# Mutational analysis of a nanobody designed against a Vibrio DUF3024 protein

The surface that the nanobody covers on its target, a DUF3024 domain-containing protein from Vibrio, takes in one face of a helix, the neighbouring strands and an adjoining loop. Nothing here is measured in the laboratory: the structures are predicted, and each effect is judged from how a computational model rates the interface.

Target sequence: MSVSQMAIGRLYKSIELLCGQRNANVSVELGKCLYEPLEDGIELYQAHFLLDSQHSEYTSPVAKISYDSQSQLWQFYVPKSGDDELTWVPYQALPTTNNLENILDLLESDPSGCFWS

Starting nanobody: QVQLQESGGGLVQAGGSLRLSCAASGSISSFKNMGWYRQAPGKQRELVAHSIGTGYTDYADSVKGRFTISRDNAKNTVYLQMNSLKPEDTAVYYCNAQVFYRGRHFDEYWGQGTQVTVSS

Predicted structure:
């Protein structure tokens, strides 16, 4: 298993835990925390379901996290505000890091109140 | 609309094996997150095994080394091979799948469950 695949596996496990904890502790009527796996990362969303529906009405983008195997850095993106079309832009306070836990801590603490709104 | 149907549950002696199947009514090649969950009486539903993306698998610590998740895209089926079964594995096992529409919509599907009972 490559260094890149080990990093991505670690990300998946961490994001599963983050979403599981959030969905257990925050009402899913505010959006169920789900992610789409990518080859090099994930895209994190809140998916809004009507009662008992299997199909979400819409999603609210939260973050994108990717691993650049060449630089061995995690890249942290947020949705560009004000756009109807989803565009991922670097999170200015921490656009890259060599430590995935820095990103996870920011998502959990949400110091500016902007990730989960 | 996709339907998931589990099969392969039943009664087995401790130390035995079972293979659960989850047949989808449509193609599973677009399903990026598929998994098996279980719920024992009086307990919360817990993740057992996940197949994520193009090949990453992960397992609950309690089943690691004993259970194996796999996919057969040609048959639109997800499997859970369960070896060295213990009475603690007794539960209803549910198949789960998520389909992503480029971050705009998620569909989440659950099967109806299949009972696994492991006798001592």
């Amino acid at each position: 298993m490559s260094v890149s695949q080990m990093a991505i596996g670690r990300l998946y496990k961490s994001i599963e835990l983050l979403c599981g904890q959030r969905n257990a502790n925050v009402s899913v009527e505010l959006g169920k925390c789900l992610y789409e796996p990518l080859e090099d990362g994930i895209e994190l969303y809140q998916a809004h379901f009507l009662l008992d529906s299997q199909h979400s009405e819409y999603t609210s983008p939260v973050a994108k996290i990717s691993y650049d195997s060449q630089s061995q850095l995690w890249q942290f993106y947020v949705p560009k505000s004000g756009d109807d079309e989803l565009t991922w832009v670097p999170y200015q306070a921490l656009p890259t890091t060599n430590n995935l836990e820095n990103i996870l801590d920011l998502l959990e603490s949400d110091p500016s109140g902007c990730f989960w709104s | 609309q996709v339907q998931l149907q589990e099969s392969g549950g039943g009664l087995v002696q401790a130390g035995g094996s079972l293979r659960l199947s989850c047949a989808a009514s449509g193609s599973i090649s677009s399903f990026k997150n598929m998994g098996w969950y279980r719920q024992a009486p009086g307990k919360q539903r817990e993740l057992v095994a996940h197949s994520i993306g193009t090949g990453y698998t992960d397992y609950a610590d309690s089943v690691k080394g004993r259970f194996t998740i796999s996919r057969d895209n040609a048959k639109n089926t997800v499997y859970l091979q369960m070896n060295s079964l213990k009475p603690e594995d007794t539960a209803v096992y549910y198949c789960n799948a998520q389909v992503f529409y480029r971050g705009r919509h998620f569909d989440e599907y659950w099967g109806q469950g299949t009972q696994v009972t492991v006798s001592s």

Residues are numbered sequentially along each chain rather than by an antibody scheme. All mutations are in the binder, and each trial is built on and compared with the current lead, initially the starting nanobody.

## 1. E108→H

In CDR3, binder E108 forms a salt bridge with target K32 and a backbone hydrogen bond with target Q54. With E108→H, the binder likely ranks far below the current lead. The model can no longer place it reliably. Histidine is shorter and lacks the negative charge, so the loss of the salt bridge is a plausible cause.

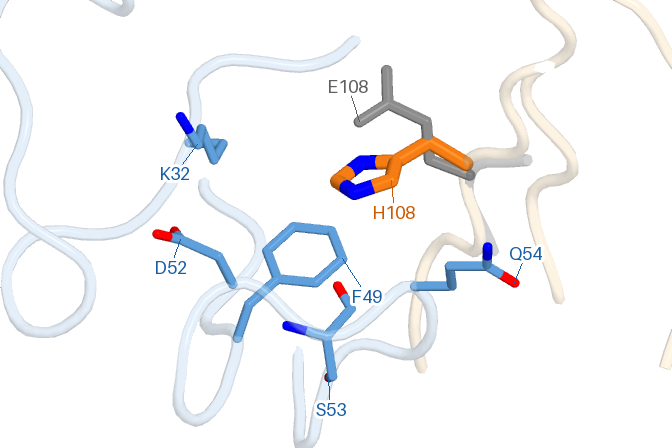
E108→H near target K32, F49 and Q54, with the old side chain in gray, the new one in orange and target residues in blue. Throughout, dashed lines are the polar contacts of just the one model drawn; the discussion ignores those that don't recur across predictions.

## 2. G53→L + F100→M

Binder G53, in CDR2, only grazes target P37, while F100, in CDR3, rests against target E36. After G53→L + F100→M, the predicted affinity is higher, and the variant becomes the current lead.

L53 finds no stable partner, but M100 reaches target Y45 as well as E36. Nearby contacts rearrange: target E16, for example, now hydrogen-bonds to binder Y37 instead of H50. Flexible methionine may fit the strand surface better than a rigid ring, although neither mutation is tested alone.

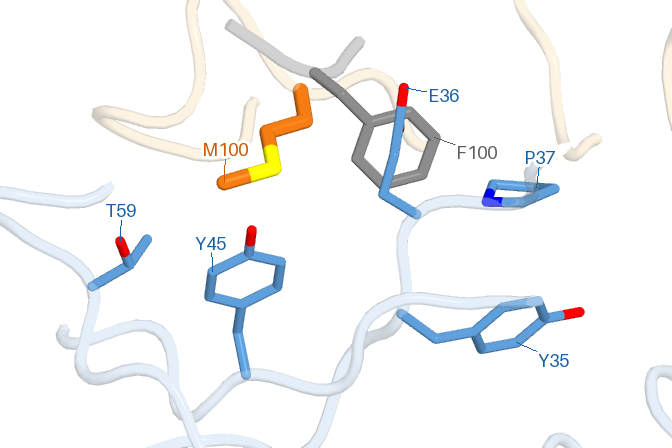
F100→M beside target E36, P37 and Y45.

## 3. N33→F + Y56→F

In the current lead, binder N33 of CDR1 hydrogen-bonds to target Y35, and Y56 of CDR2 lies along the target helix at Q5, I8, G9 and Y12. The binder is changed by N33→F + Y56→F, and the expected consequence is impaired binding.

F33 exchanges the hydrogen bond for contact with target Y35 and P37, and F56 keeps the same helix partners. Binder M100, however, loses target Y45. A ring at 33 may be bulky enough to shift the neighbouring loops, but the missing hydroxyl at 56 could also matter.

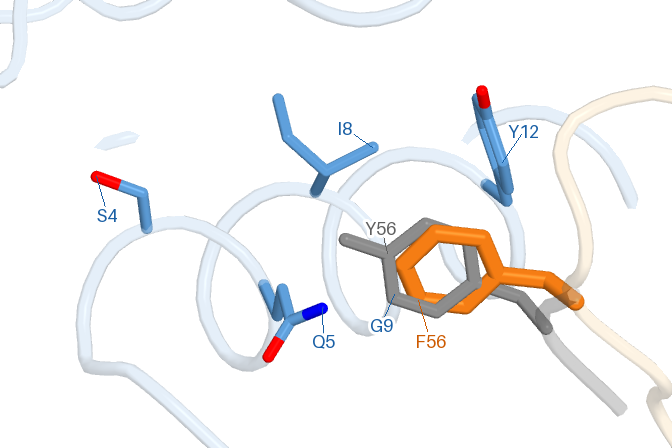
Y56→F against target Q5, I8, G9 and Y12.

## 4. D58→Y + M100→R

Binder D58, in CDR2, forms a salt bridge with target K13, and M100 touches target E36 and Y45. Applied to the current lead, D58→Y + M100→R is predicted to disfavor binding.

Y58 stays against K13 without the charge pairing. R100 keeps methionine's partners and adds a hydrogen bond to Y45, but forms no salt bridge with E36, while binder N33 and Y37 lose their hydrogen bonds to the target. The cost may lie in bringing an unpaired charge into the interface, though the two mutations cannot be separated here.

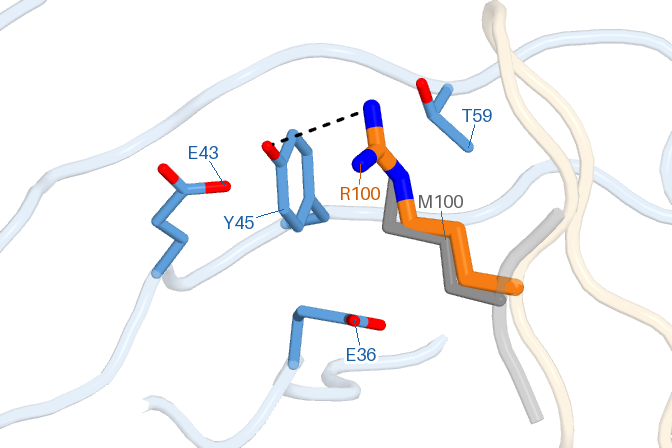
M100→R among target E36, E43, Y45 and T59.

## 5. N33→V + Y56→N

Binder N33 hydrogen-bonds to target Y35, and the ring of Y56 covers the helix at target Q5, I8, G9 and Y12. For binding, N33→V + Y56→N is likely a major setback. No dependable complex emerges. Target glycine, having no side chain, leaves a flat patch that a ring can cover and a small amide probably cannot. Valine also removes the hydrogen bond at 33 and may share the responsibility.

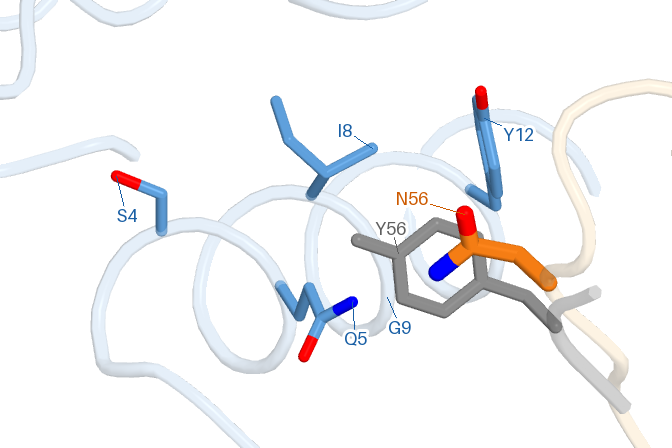
Y56→N facing target Q5, I8, G9 and Y12.

## 6. N33→S + F106→L

Binder N33 again starts with its hydrogen bond to target Y35. F106, in CDR3, sits among target L34, Y35, Y45, A47 and T59, with its backbone hydrogen-bonded to S56. There is reason to expect that N33→S + F106→L makes binding much weaker.

The binder's position becomes uncertain. Leucine is hydrophobic but lacks the broad, flat face of phenylalanine and may underfill this pocket. The shorter side chain at 33 could contribute too.

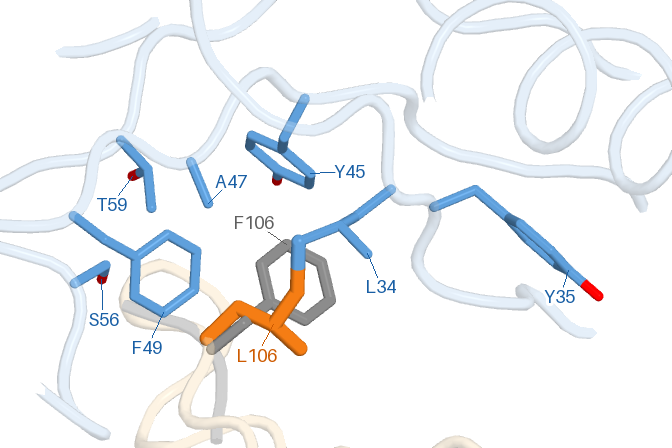
F106→L among target L34, Y35, Y45, A47 and T59.

## 7. T54→S + Q98→M

Binder T54, in CDR2, leans on target E39, while Q98, in CDR3, just brushes target L34. With T54→S + Q98→M, the binder likely ranks below the current lead.

S54 largely withdraws from E39, whereas M98 settles against L34. Binder L53 gains contact with target P37 and L38, and H105 replaces D107 in lying against target H55. These exchanges do not clearly explain the decline.

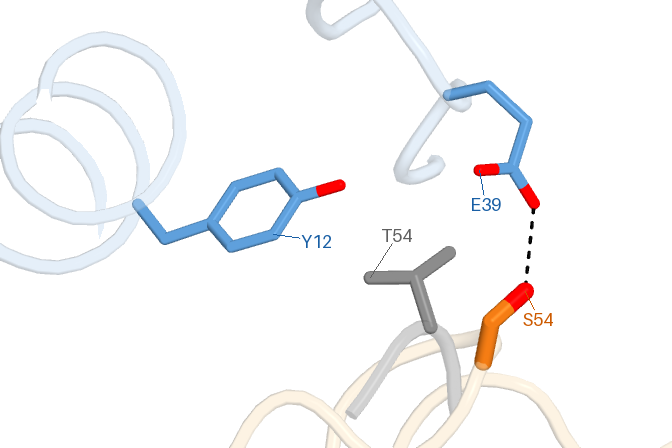
T54→S near target Y12 and E39.

## 8. I52→T

Binder I52, in CDR2, spans the target's helix and strand by touching both Y12 and P37. After I52→T, the predicted affinity is much lower. The model settles on no trustworthy arrangement. Threonine keeps the branched shape but is smaller and polar, which suggests that the space between these two target rings needs nonpolar bulk.

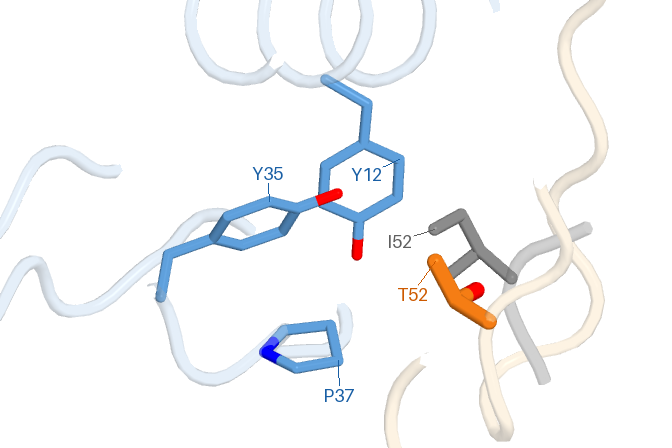
I52→T beside target Y12, Y35 and P37.

## 9. T54→D + D58→Y

Binder T54 contacts target E39, and D58 is salt-bridged to target K13. The binder is changed by T54→D + D58→Y. What follows is a predicted enhancement of binding, and the variant becomes the current lead.

D54 has no persistent contact, while Y58 lies against both K13 and E16 of the target. The hydrogen bond to E16 passes from binder Y37 back to H50, and L53 gains target L38. A ring covering the long side chains of the helix may compensate for the salt bridge. Since D58→Y also appears in trial 4, R100 becomes the likelier liability there, but the gain here belongs to the pair.

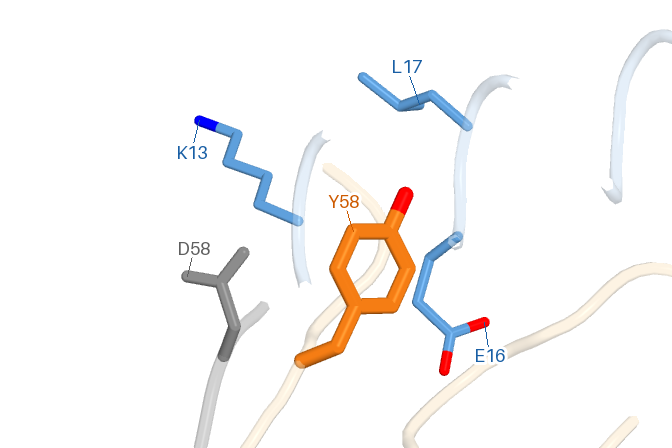
D58→Y beside target K13, E16 and L17.

## 10. N33→I

In the new lead, binder N33 rests against target P37 rather than hydrogen-bonding to Y35. Applied to this design, N33→I is predicted to favor binding, and it is carried forward.

I33 touches both Y35 and P37, while binder L53 gives up a contact with target E39. A medium-sized aliphatic side chain appears to suit these rings better than an amide. The similarity of valine to isoleucine casts more suspicion on Y56→N in trial 5, although valine could simply be too short.

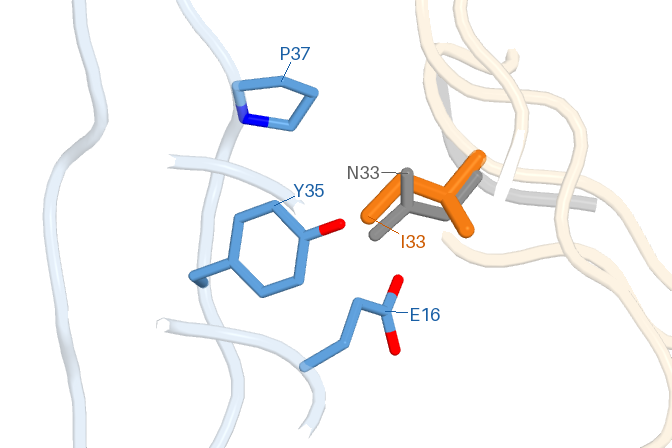
N33→I near target E16, Y35 and P37.

## 11. I33→A + Y109→E

Binder I33 lies against target Y35 and P37, and Y109, at the end of CDR3, against target Q54. I33→A + Y109→E is likely a severe setback for binding.

A33 no longer holds any lasting contact, E109 scarcely reaches Q54, and binder I52 loses target E16. Both mutations strip nonpolar surface from the interface, and either or both could account for the result.

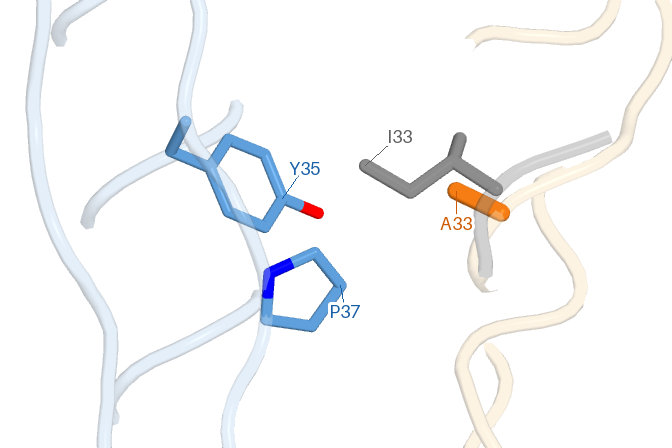
I33→A opposite target Y35 and P37.

## 12. K32→L + F106→T

Binder K32, in CDR1, forms a salt bridge with target E36, touches P37 and hydrogen-bonds to its backbone. F106 occupies the pocket around target L34 and Y45. There is reason to expect that K32→L + F106→T makes binding far weaker.

The complex cannot be modelled with confidence. Leucine offers neither of lysine's polar interactions, and threonine presumably leaves much of the pocket empty. Their shares in the loss are unresolved.

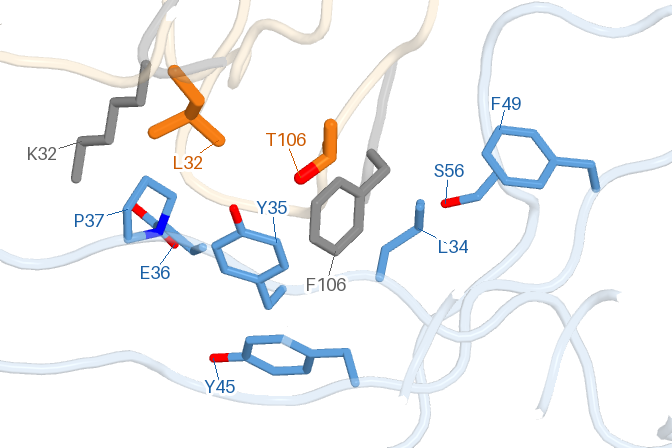
K32→L + F106→T laid onto the earlier design's pose, near target L34, Y35, E36, P37 and Y45.

## 13. I33→W

Binder I33 contacts target Y35 and P37. With I33→W, the binder likely ranks far below the current lead.

W33 keeps both partners and adds target E36, but binder K32 loses its hydrogen bond to the P37 backbone, and H50 and I52 no longer lie against target E16. The large indole probably wedges its neighbours away. Together with the phenylalanine, serine and alanine variants, each accompanied by another mutation, this suggests a narrow size preference at 33.

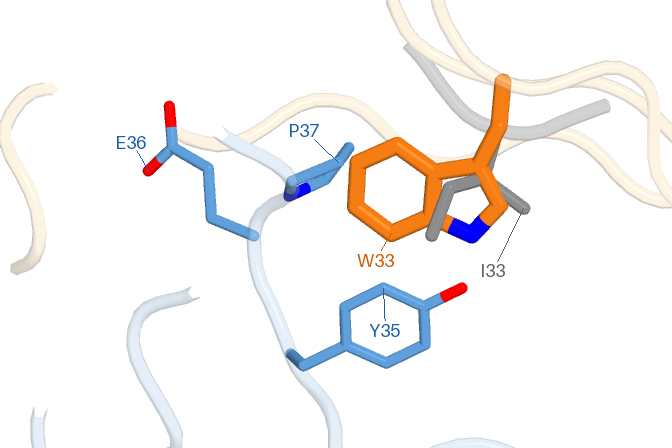
I33→W against target Y35, E36 and P37.

## 14. F106→E

The ring of binder F106 is surrounded by target L34, Y35, Y45, A47 and T59. After F106→E, the affinity is expected to be much lower. The prediction yields no reliable binding mode. Glutamate removes the ring and would bury a charge in a largely nonpolar pocket. This single mutation establishes that the model is sensitive to the position, in agreement with the leucine and threonine variants.

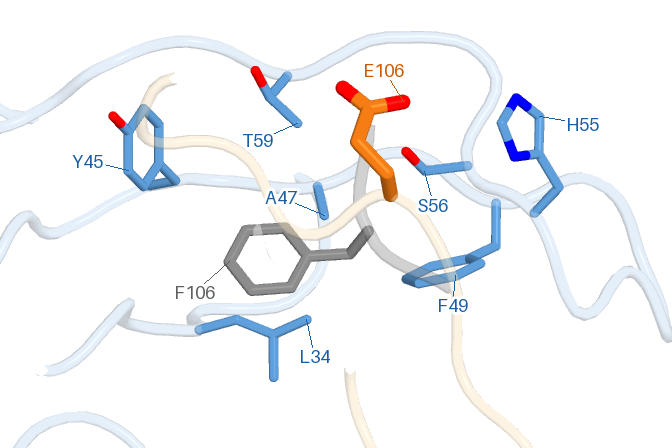
F106→E laid onto the earlier design's pose, among target L34, Y45, A47 and T59.

## 15. K32→D + H105→L

Binder K32 engages target E36 and P37. H105, in CDR3, lies against target H55 and hydrogen-bonds to it and to the S56 backbone. The binder is changed by K32→D + H105→L, and the predicted result is a large impairment of binding.

Where the binder sits is left in doubt. Aspartate would face E36 with a like charge, turning attraction into repulsion, and leucine cannot make histidine's side-chain hydrogen bonds. Neither effect is isolated.

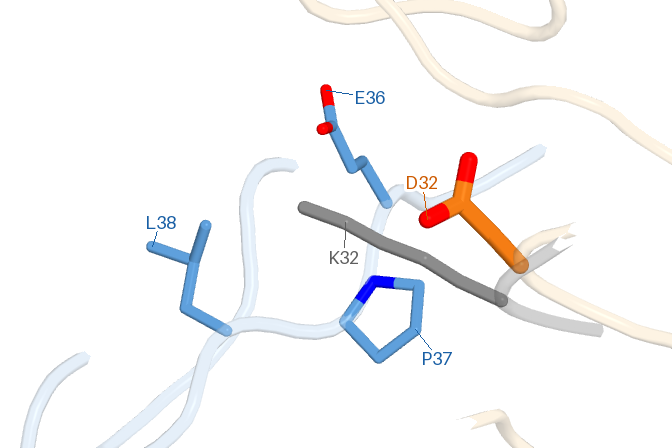
K32→D laid onto the earlier design's pose, near target E36, P37 and L38.

## 16. H105→Y

Binder H105 touches target H55 and hydrogen-bonds to both H55 and the S56 backbone. Applied to the current lead, H105→Y is predicted to be about neutral for binding, so histidine is retained.

Y105 gives up those hydrogen bonds but spreads over target H55, E57 and Y58, and binder Q98 gains a hydrogen bond to the backbone of target Y35. Broader contact seems to offset the polar losses. This tolerance hints that the charge reversal matters more in trial 15, unless position 105 needs a ring.

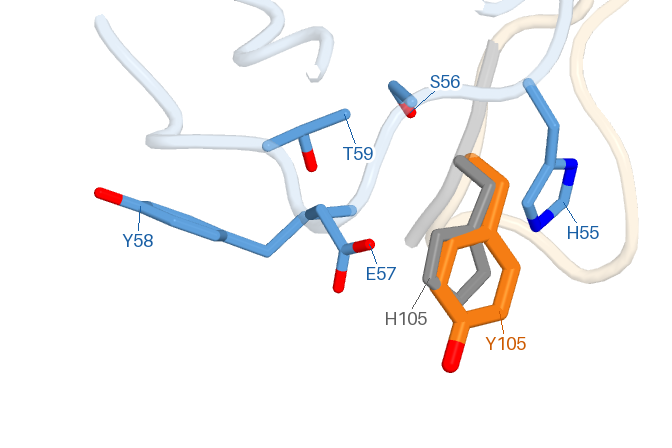
H105→Y beside target H55, S56, E57 and Y58.

## The final design and what the target favors

The best design is the lead from trial 10, carrying N33→I + G53→L + T54→D + D58→Y + F100→M. Its interface is modelled with confidence, and it is predicted to bind far better than the starting nanobody.

Final sequence: QVQLQESGGGLVQAGGSLRLSCAASGSISSFKIMGWYRQAPGKQRELVAHSILDGYTYYADSVKGRFTISRDNAKNTVYLQMNSLKPEDTAVYYCNAQVMYRGRHFDEYWGQGTQVTVSS

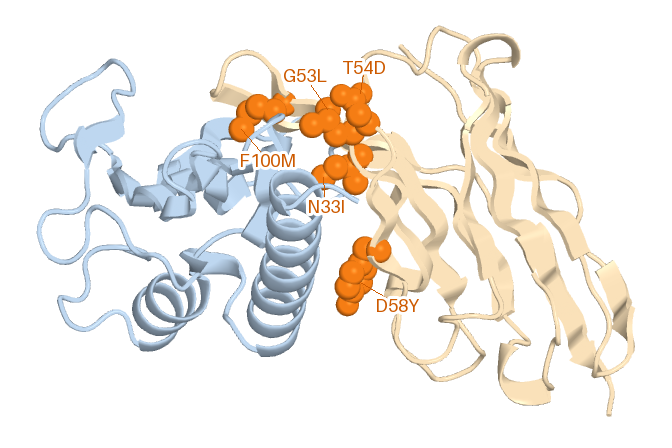
The final complex, with the target in pale blue, the binder in pale orange and side chains that differ from the start as orange spheres.

The predictions favor a nonpolar core with well-matched side chains: phenylalanine at binder 106 in the pocket around target L34 and Y45, isoleucine at 52 between target Y12 and P37, and isoleucine at 33 against target Y35 and P37. Around this core, they favor an acid at binder 108 for target K32 and, on evidence from paired mutations only, a lysine at binder 32 for target E36. Paired mutations also support binder tyrosines at 56 and 58 along the helix and at 109 against target Q54, with methionine at 100. Position 105 accepts histidine or tyrosine, while the individual value of binder L53 and D54 remains unclear.

The changes to avoid, by the same predictions, are smaller or charged residues at 106, a small polar residue at 52, very small or aromatic residues at 33, and loss of the complementary charges at 32 and 108. An added contact seems worth having only if it leaves the neighbouring interactions in place.